# An antibody Fv against a DUF7668 domain

The binder covers an acidic surface of a DUF7668 domain-containing protein from Acinetobacter, where helices and loops rich in aspartate and glutamate border a hydrophobic patch of strands and the C-terminal tail.

The target sequence is: MITDVPVVYDKETASQVPTVWRETLIRIVEAFKNNDLSAISRIEGVQNIELEHLQEIAENITDYGETLVSLPDETWKTSQALWMGFCWDVILDLFTEREGRSDLILSIRVFETDGVFDYSIQDIYVP

The starting Fv is: VH: EVQLVQSGAEVKKPGSSVKVSCKASGYRFSKYKLSWVRQAPGQGLEWMGEIKPKYGYAYYAQKFQGRVTITADESTSTAYMELSSLRSEDTAVYYCARPGRRFTSVLMYWGQGTLVTVSS VL: NFMLTQPHSVSESPGKTVTISCTRSSGIFRFKRAQWYQQRPGSAPTTVIYRKGKFDSGVPDRFSGSIDSSSNSASLTISGLKTEDEADYYCQSLILFFRPVVFGGGTKLTVL

Predicted complex (target, then binder):
Amino acid sequence: MITDVPVVYDKETASQVPTVWRETLIRIVEAFKNNDLSAISRIEGVQNIELEHLQEIAENITDYGETLVSLPDETWKTSQALWMGFCWDVILDLFTEREGRSDLILSIRVFETDGVFDYSIQDIYVP
Amino acid sequence: EVQLVQSGAEVKKPGSSVKVSCKASGYRFSKYKLSWVRQAPGQGLEWMGEIKPKYGYAYYAQKFQGRVTITADESTSTAYMELSSLRSEDTAVYYCARPGRRFTSVLMYWGQGTLVTVSS
Amino acid sequence: NFMLTQPHSVSESPGKTVTISCTRSSGIFRFKRAQWYQQRPGSAPTTVIYRKGKFDSGVPDRFSGSIDSSSNSASLTISGLKTEDEADYYCQSLILFFRPVVFGGGTKLTVL
């Protein structure tokens, strides 16, 4: 059962990923899972990202050699967000068919302007 | 072929600064971060910090915060590490290193190392 | 902040198997594999990576890595020891948000 997780402004301690961001993050992962990079530009709140960068991210997934699955509720138990003073760094655990939780993470920065959130895709990779 | 070629060995007095260069070739300099790692004689590896040249943004290990400055010059494909207020404990071999394509924490390509000796 | 603790030295005979441990003092190893480096005297470190599927170039199959969450430790196992394996070995872990890379203290492997 997923409970409401608030947005946290604590530079010292990582928190669970706020509930308000989760739908957007799910849609981002779904786009990469389906290798539908053009879908990224249609997700409300996601900042522009160069096609070359999206292609590099997709190549990282291919090089990893496993098949992504849709984000399960389990990801919210281990994924984290940290307030950096001007944005949040978000580390989202990705899941694959064979592994469940994989070594891959999605790295996102989240910005707030007048109560509205914007999402900047950084990378999908093995840290 | 990826190569990282560092500047030559240096002998410095305590209280001075050293600036070590790392010239990169064989890849697009702006696409990969560069890390600096040092190794005192007979000691282990110690991560100092890193920079992603495209953004010019550096991150430093807490131990070195305030004493180290890492920079990059995209026009020459060269990164620099400057360590100030040198002490004898800073005597070490200083390496620059670049991650591989797929694993960002794994330092796949290393420079030859630059020995910095701090003595009175 | 955390520390990675390794034994100072290990030794074993050619042809045998050795395991080098790496224990994390706080927090967990988040990933299925720790990163390991090999360093021979007078040389820069080289990667010893155990990856899913294929290894990166130059890493023999006899090198393998594992993580034991119950002891919060990583292990590098080298089977069929050769004299060329004699080197210092460093484990590595990281803190995801603050981006510092942490190395273990190093283990000198002697092949006798």
């Amino acid at each position: 059962m997923i409970t409401d997780v608030p947005v946290v402004y604590d530079k010292e301690t990582a928190s669970q990923v706020p509930t308000v961001w989760r739908e957007t993050l799910i849609r981002i992962v779904e786009a990469f899972k389906n290798n539908d990079l053009s879908a990224i530009s249609r997700i409300e709140g996601v900042q522009n990202i160069e096609l070359e960068h999206l292609q590099e991210i997709a190549e990282n997934i291919t090089d990893y050699g496993e098949t992504l699955v849709s984000l399960p509720d389990e990801t919210w138990k281990t994924s984290q967000a940290l307030w950096m003073g001007f944005c949040w760094d978000v580390i989202l655990d990705l899941f694959t068919e064979r592994e469940g939780r994989s070594d891959l993470i999605l790295s996102i920065r989240v910005f707030e302007t007048d109560g509205v959130f914007d999402y900047s895709i950084q990378d999908i990779y093995v840290p | 072929e990826v190569q990282l070629v560092q500047s030559g060995a240096e002998v410095k007095k305590p209280g001075s600064s050293v600036k070590v260069s790392c010239k990169a070739s064989g890849y697009r300099f702006s696409k990969y971060k560069l890390s600096w790692v040092r190794q005192a004689p007979g000691q282990g590896l110690e991560w100092m910090g890193e920079i992603k040249p495209k953004y010019g943004y550096a991150y430093y290990a807490q131990k070195f915060q305030g004493r180290v400055t890492i920079t990059a010059d995209e026009s020459t494909s060269t990164a620099y590490m400057e360590l100030s207020s040198l002490r004898s404990e800073d005597t070490a071999v200083y390496y620059c290193a670049r991650p591989g394509r797929r694993f960002t924490s794994v330092l796949m390509y290393w420079g030859q190392g630059t020995l910095v000796t701090v003595s009175s | 902040n955390f520390m990675l603790t390794q034994p100072h030295s290990v030794s074993e005979s050619p042809g045998k198997t050795v395991t080098i441990s790496c224990t994390r003092s706080s927090g967990i190893f988040r990933f299925k594999r720790a990163q390991w480096y090999q360093q021979r005297p007078g040389s820069a470190p080289t990667t010893v990576i155990y990856r899913k599927g294929k290894f990166d170039s130059g890493v023999p199959d006899r090198f393998s890595g594992s993580i034991d969450s119950s002891s919060n430790s990583a292990s590098l196992t080298i089977s069929g020891l050769k004299t060329e394996d004699e080197a210092d070995y460093y484990c590595q872990s990281l803190i995801l948000f603050f981006r510092p890379v942490v190395f273990g203290g190093g283990t000198k492997l002697t092949v006798l």

Binder residues carry H: or L: for the heavy or light chain, and target residues have no prefix. Numbering is sequential along each chain and follows no antibody scheme. Each design is built from, and compared with, the best so far, called the baseline. All structures and outcomes here are computed predictions, not experimental results.

## The acidic rim and CDR-H3

The mutation L:K52N replaces a CDR-L2 lysine that has no lasting contact with the target. The complex is predicted to form about as readily, and the baseline stands. The asparagine only grazes Glu99, so little seems to be gained or lost.

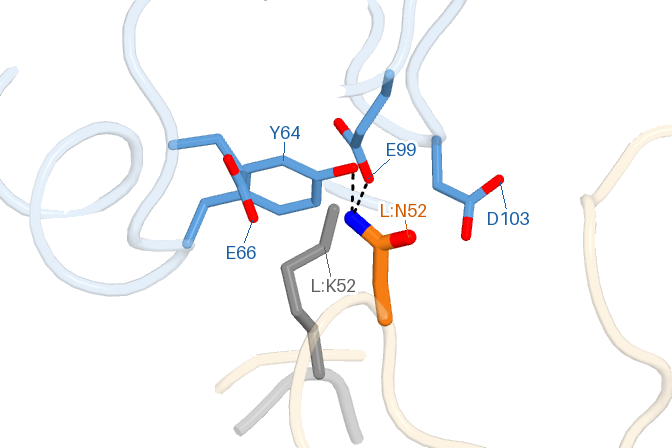
L:K52N near Tyr64, Glu66 and Glu99, with the old side chain gray, the new one orange and target residues blue. These views use one predicted model apiece and draw its polar contacts as dashes; the description keeps to bonds found in a majority of the models.

H:R101K and H:T104K alter CDR-H3, where H:Arg101 forms a salt bridge with Asp63, and H:Thr104 rests on Tyr125 and shares a backbone hydrogen bond with Val126. This variant is predicted to bind more favorably than the baseline, and both mutations are carried forward. H:Lys101 pairs with Glu59 instead and H:Lys104 keeps the threonine's contacts, while L:Lys32 loses a hydrogen bond to the Glu99 backbone. Extra positive charge may suit this acidic surface, but neither mutation can be credited alone.

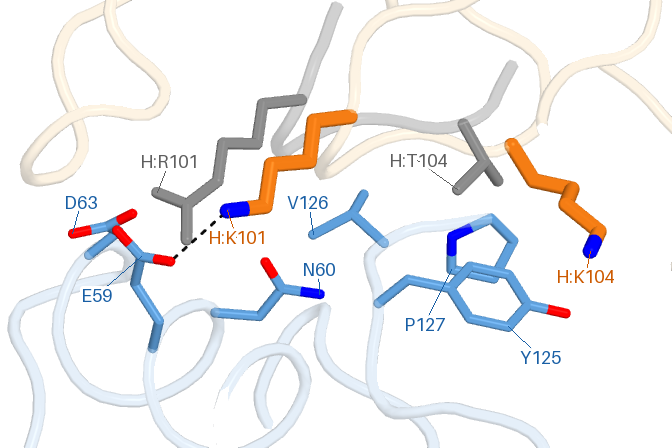
H:R101K and H:T104K with Glu59, Asp63, Tyr125 and Val126.

H:F103Y adds a hydroxyl to a ring that lies against Val126. The variant is modelled as neither stronger nor weaker and is set aside. Tyrosine keeps that packing, and L:Lys32 regains its bond to Glu99. The shared ring probably does the work in both residues.

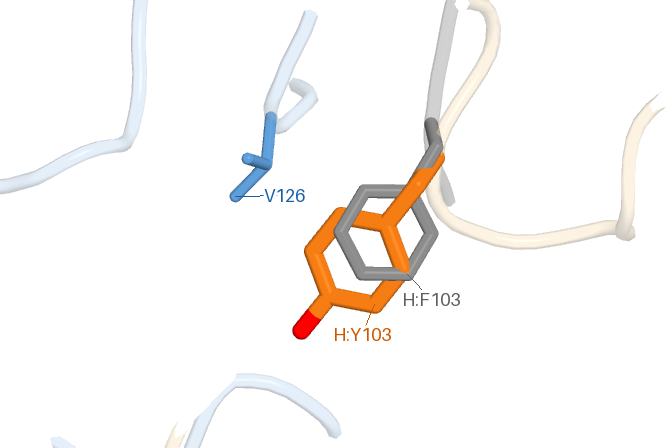
H:F103Y beside Val126.

L:F31I changes a CDR-L1 residue that covers Asp103 and Pro127. It comes with L:K52R, at a lysine that in this baseline touches Tyr64, pairs with Glu99 and sits near the like charge of Arg98. Upon both mutations, the complex is expected to form about as readily, so neither is kept. Isoleucine adds contact with Val126, arginine adds a salt bridge to Glu66, and L:Lys32 again bonds to Glu99. The loss of the bridge between H:Lys101 and Glu59 may offset these gains.

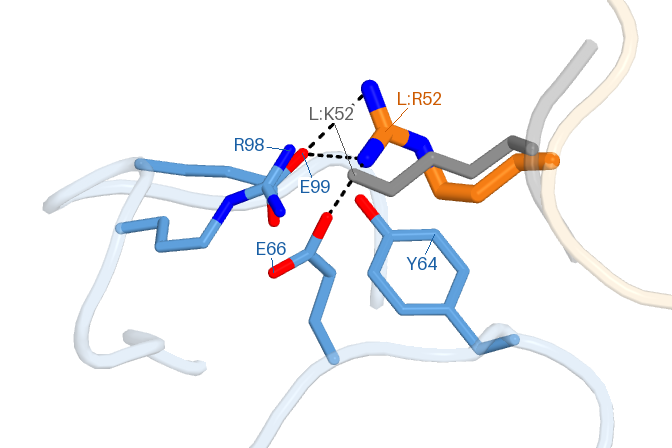
L:K52R among Tyr64, Glu66, Arg98 and Glu99.

## The strand patch under CDR-L3

L:F97Y modifies a phenylalanine nestled among Ala14, Gln80, Ala81, Leu82, Asp89 and Ile91. The variant is computed to bind less favorably than the baseline and is dropped. Tyrosine gains a hydrogen bond to the Gln80 backbone but loses contact with Ala81. The new bond probably does not repay the cost of accommodating a hydroxyl and stripping its water.

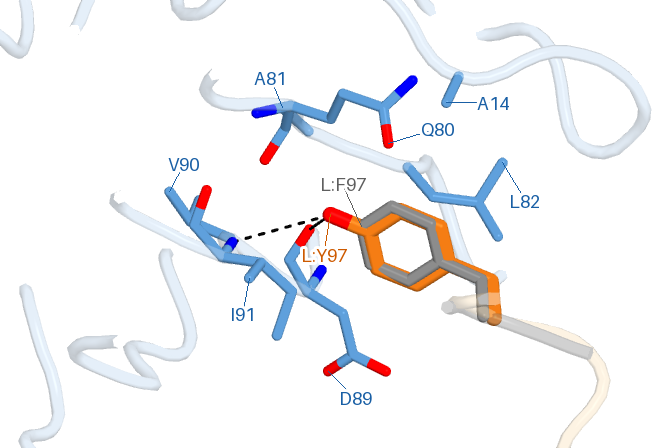
L:F97Y with Ala14, Gln80, Ala81, Leu82, Asp89 and Ile91.

L:F97L places leucine in the same site, while L:F55H replaces a CDR-L2 ring lying on Asp63 and Tyr64. The predicted binding is neither stronger nor weaker, and the baseline stays. Histidine makes no persistent contact, and leucine retains every partner except Ala14. This suggests that the patch accepts a nonaromatic hydrophobe, although the paired mutations could mask each other.

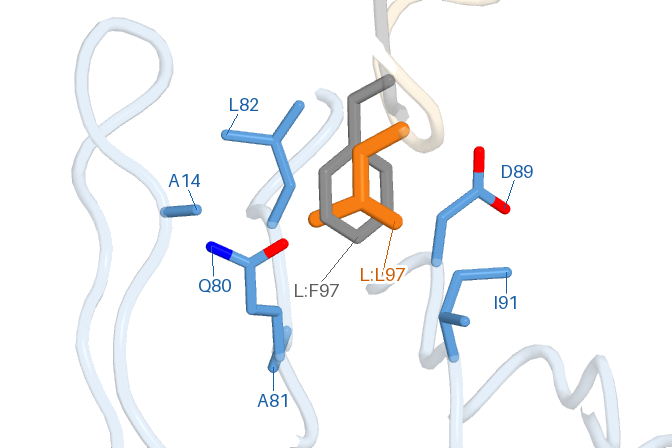
L:F97L with Ala14, Gln80, Ala81, Leu82, Asp89 and Ile91.

## The helix facing the heavy chain

H:R102V removes an arginine that lies against Asp63, forms a salt bridge with it and shares a backbone hydrogen bond with Val126. Upon this mutation, the complex is predicted to form far more readily, and the design becomes the baseline. Valine keeps the backbone bond and settles against Asn60. H:Lys101 gains a hydrogen bond to Asn60, and L:Arg51 now contacts Tyr64 and Glu66. A compact, β-branched side chain may seat the loop better, which would outweigh the lost salt bridge.

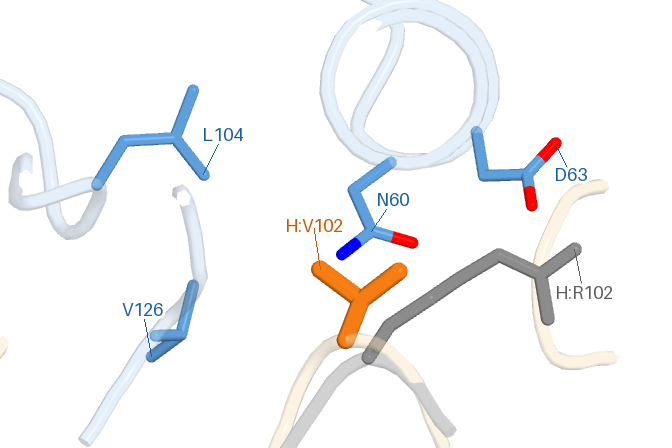
H:R102V with Asn60, Asp63, Leu104 and Val126.

H:K31N replaces a CDR-H1 lysine paired with Glu56. The variant is expected to bind about as favorably as the baseline and is not retained. Asparagine has no regular partner, which suggests that the bridge is worth little, as is common for charge pairs exposed to water.

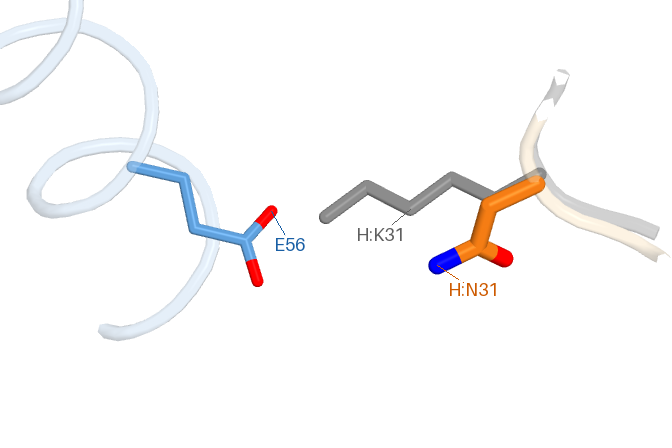
H:K31N near Glu56.

## The C-terminal tail and its surroundings

L:L96M changes a CDR-L3 leucine that touches both Ile91 and Pro127. The variant is modelled as the weaker binder, so leucine stays. Methionine contacts only Ile91, and L:Arg51 loses its packing against Glu66. Leucine's shape, beyond its hydrophobicity, seems to let it span strand and tail.

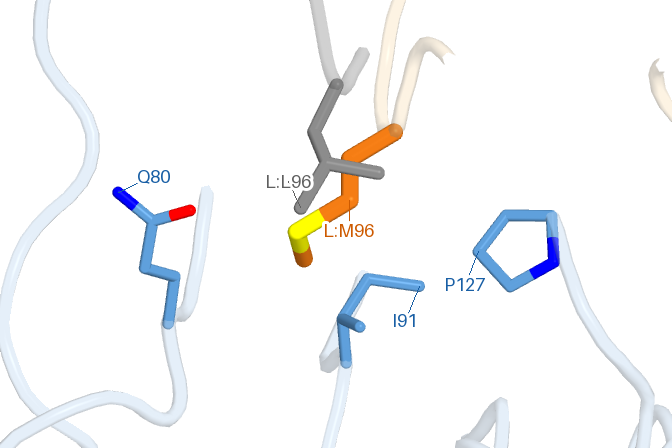
L:L96M with Gln80, Ile91 and Pro127.

L:R33N removes a salt bridge to Asp103, and L:L94V shortens a leucine that only brushes Pro127. With these mutations, the complex is computed to form more readily, and both enter the baseline. Neither new residue holds a contact with the target. L:Arg51 also stops packing against Glu66, as do L:Lys54 and L:Phe55 against Asp63. The contacts do not explain the gain, and its source within the pair is unknown.

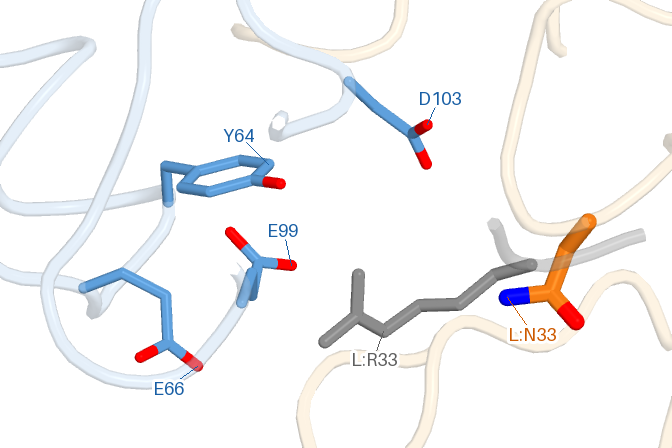
L:R33N near Tyr64, Glu66, Glu99 and Asp103.

H:V102N puts an amide in place of the valine, which now rests on Asn60 and Tyr64 and bonds to the Val126 backbone. Alongside it, L:F31Y adds a hydroxyl to the ring over Asp103 and Pro127. The variant is predicted to bind far less favorably and is discarded. Tyrosine preserves the ring's contacts, but asparagine only skims its neighbors and loses the backbone bond. H:Lys101 also loses its bond to Asn60, and H:Phe103 its contact with Tyr64. This points to a disturbed CDR-H3, though L:F31Y may contribute.

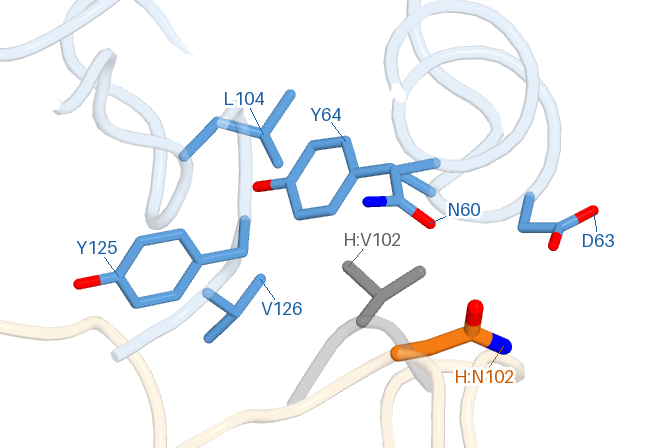
H:V102N with Asn60, Asp63, Tyr64, Tyr125 and Val126.

L:I95D introduces a negative charge at a CDR-L3 position with no sustained target contact. The variant is expected to be neither stronger nor weaker, leaving the baseline unchanged. Aspartate likewise finds no partner, which probably explains the tolerance.

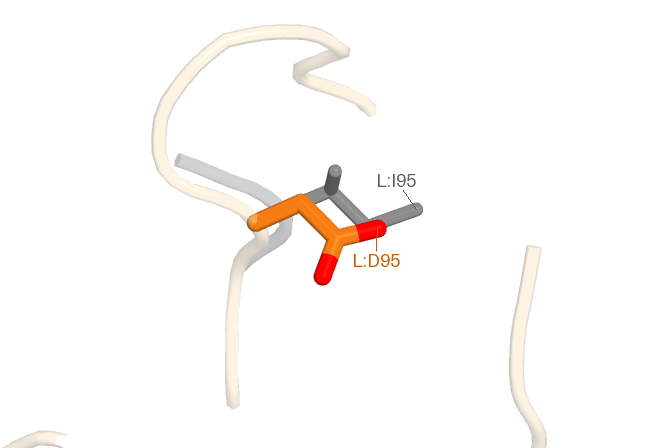
L:I95D, with no target residue close enough to draw.

L:R51Y replaces a CDR-L2 arginine that lies on Tyr64, hydrogen-bonds to its backbone and pairs with Glu66. L:L96T accompanies it, changing the leucine on Ile91 and Pro127. The complex is predicted to form less readily, and neither is kept. Tyrosine still lies on Tyr64 and hydrogen-bonds to it and to Glu99, but the salt bridge is gone. Threonine scarcely reaches Ile91. Either the lost charge or the lost packing could be responsible.

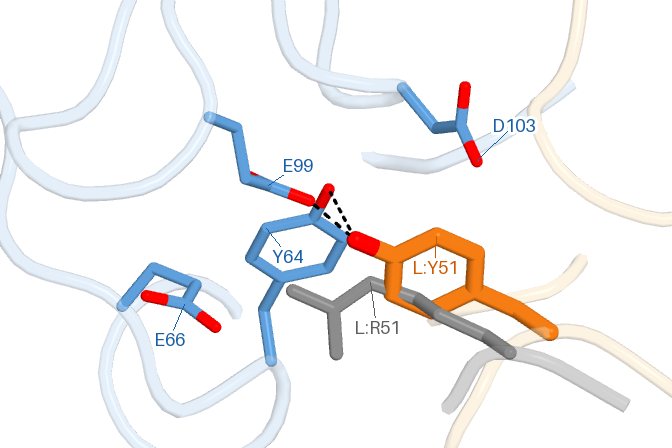
L:R51Y with Tyr64, Glu66, Glu99 and Asp103.

## CDR-H2 and the CDR3 loops

H:Y55F removes a hydroxyl from a CDR-H2 residue that does not consistently meet the target. The variant is computed to bind about as favorably, and the baseline holds. Phenylalanine is equally unengaged, so the position appears to lie outside the interface.

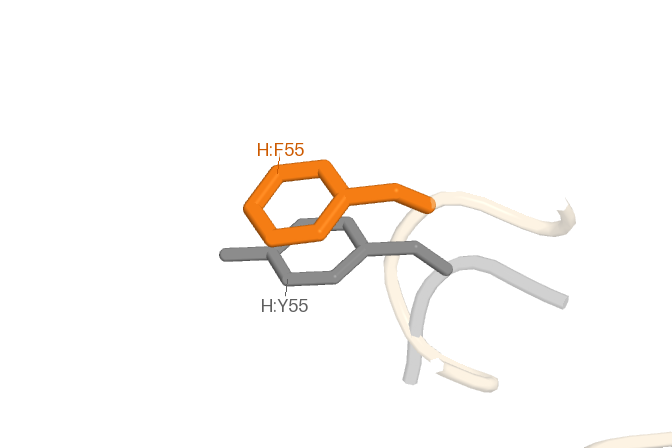
H:Y55F, with no target residue close enough to draw.

L:L96N and L:F97N put amides in place of the leucine on Ile91 and Pro127 and the phenylalanine on the strand patch. This variant is predicted to be a far weaker binder and is rejected. L:Asn96 has no stable contact, and L:Asn97 only grazes Ile91, Ser107, Tyr125 and Pro127. L:Arg30 loses hydrogen bonds to Thr78 and Arg101, and L:Lys32 no longer rests on Glu99. Removing the hydrophobic pair apparently loosens CDR-L1 as well.

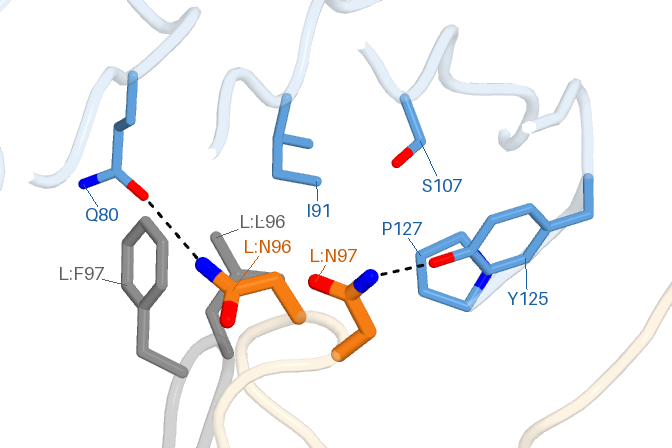
L:L96N and L:F97N near Ile91, Ser107, Tyr125 and Pro127, with the old binder laid onto the new pose.

H:S105M replaces a serine that hydrogen-bonds to the Pro127 backbone, and L:L96I moves the branch point of the leucine spanning Ile91 and Pro127. Upon these mutations, the modelled complex forms far less readily, and the baseline stands. Methionine touches Pro127 without the hydrogen bond, and isoleucine reaches only Ile91, while H:Arg28 gains a salt bridge to Glu52. A poorer hold on the terminal proline is a plausible cause, but each mutation's share is unknown.

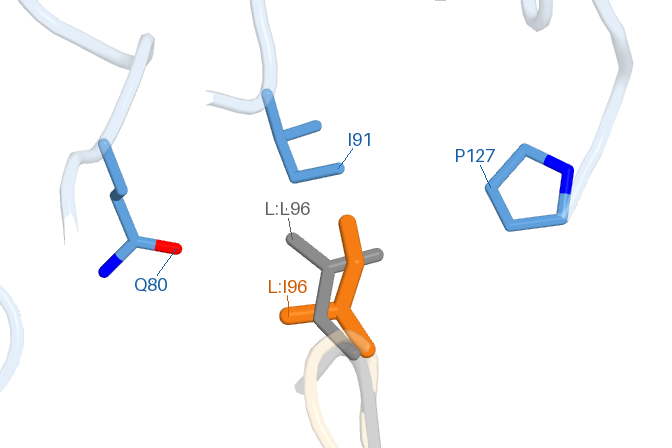
L:L96I with Gln80, Ile91 and Pro127.

## The whole interface

The best design carries H:R101K, H:R102V, H:T104K, L:R33N and L:L94V. It is predicted to bind far more favorably than the start, and its interface is modelled with confidence.

Its sequence is: VH: EVQLVQSGAEVKKPGSSVKVSCKASGYRFSKYKLSWVRQAPGQGLEWMGEIKPKYGYAYYAQKFQGRVTITADESTSTAYMELSSLRSEDTAVYYCARPGKVFKSVLMYWGQGTLVTVSS VL: NFMLTQPHSVSESPGKTVTISCTRSSGIFRFKNAQWYQQRPGSAPTTVIYRKGKFDSGVPDRFSGSIDSSSNSASLTISGLKTEDEADYYCQSVILFFRPVVFGGGTKLTVL

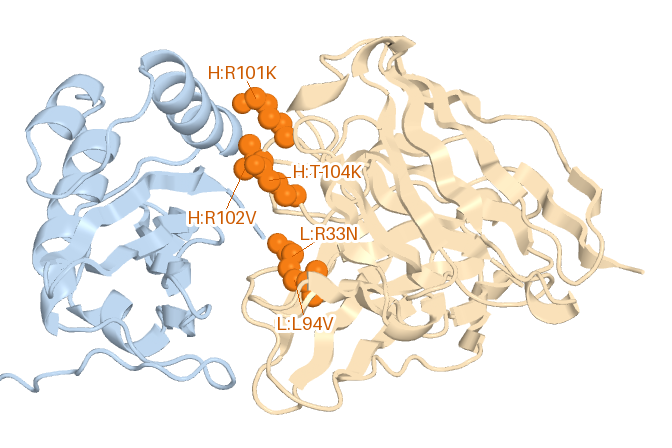
The final complex, with the target pale blue, the binder pale orange and side chains that differ from the start as orange spheres.

The predictions favor a binder that holds the target's tail with both chains. In CDR-H3, compact H:Val102 and H:Lys104 bond to the Val126 backbone, an aromatic ring at H:103 covers Val126, and small, polar H:Ser105 bonds to Pro127. In the light chain, L:Phe31 meets Pro127, leucine at L:96 spans Ile91 and Pro127, and a large nonpolar residue at L:97 fills the strand patch beside L:Phe98.

Around this core, the favored design pairs H:Lys101 with Glu59, H:Lys104 with Asp123, L:Arg30 with Asp93 and L:Arg51 with Glu66, while salt bridges from H:31, H:102 and L:33 appear dispensable. The predictions disfavor arginine at H:102, tyrosine at L:97 and methionine at L:96. With less certainty, because the mutations come in pairs, they also argue against asparagine at H:102 or L:97, methionine at H:105, tyrosine at L:51 and the other replacements tried for L:Leu96, all of which give up that leucine's contact with Pro127.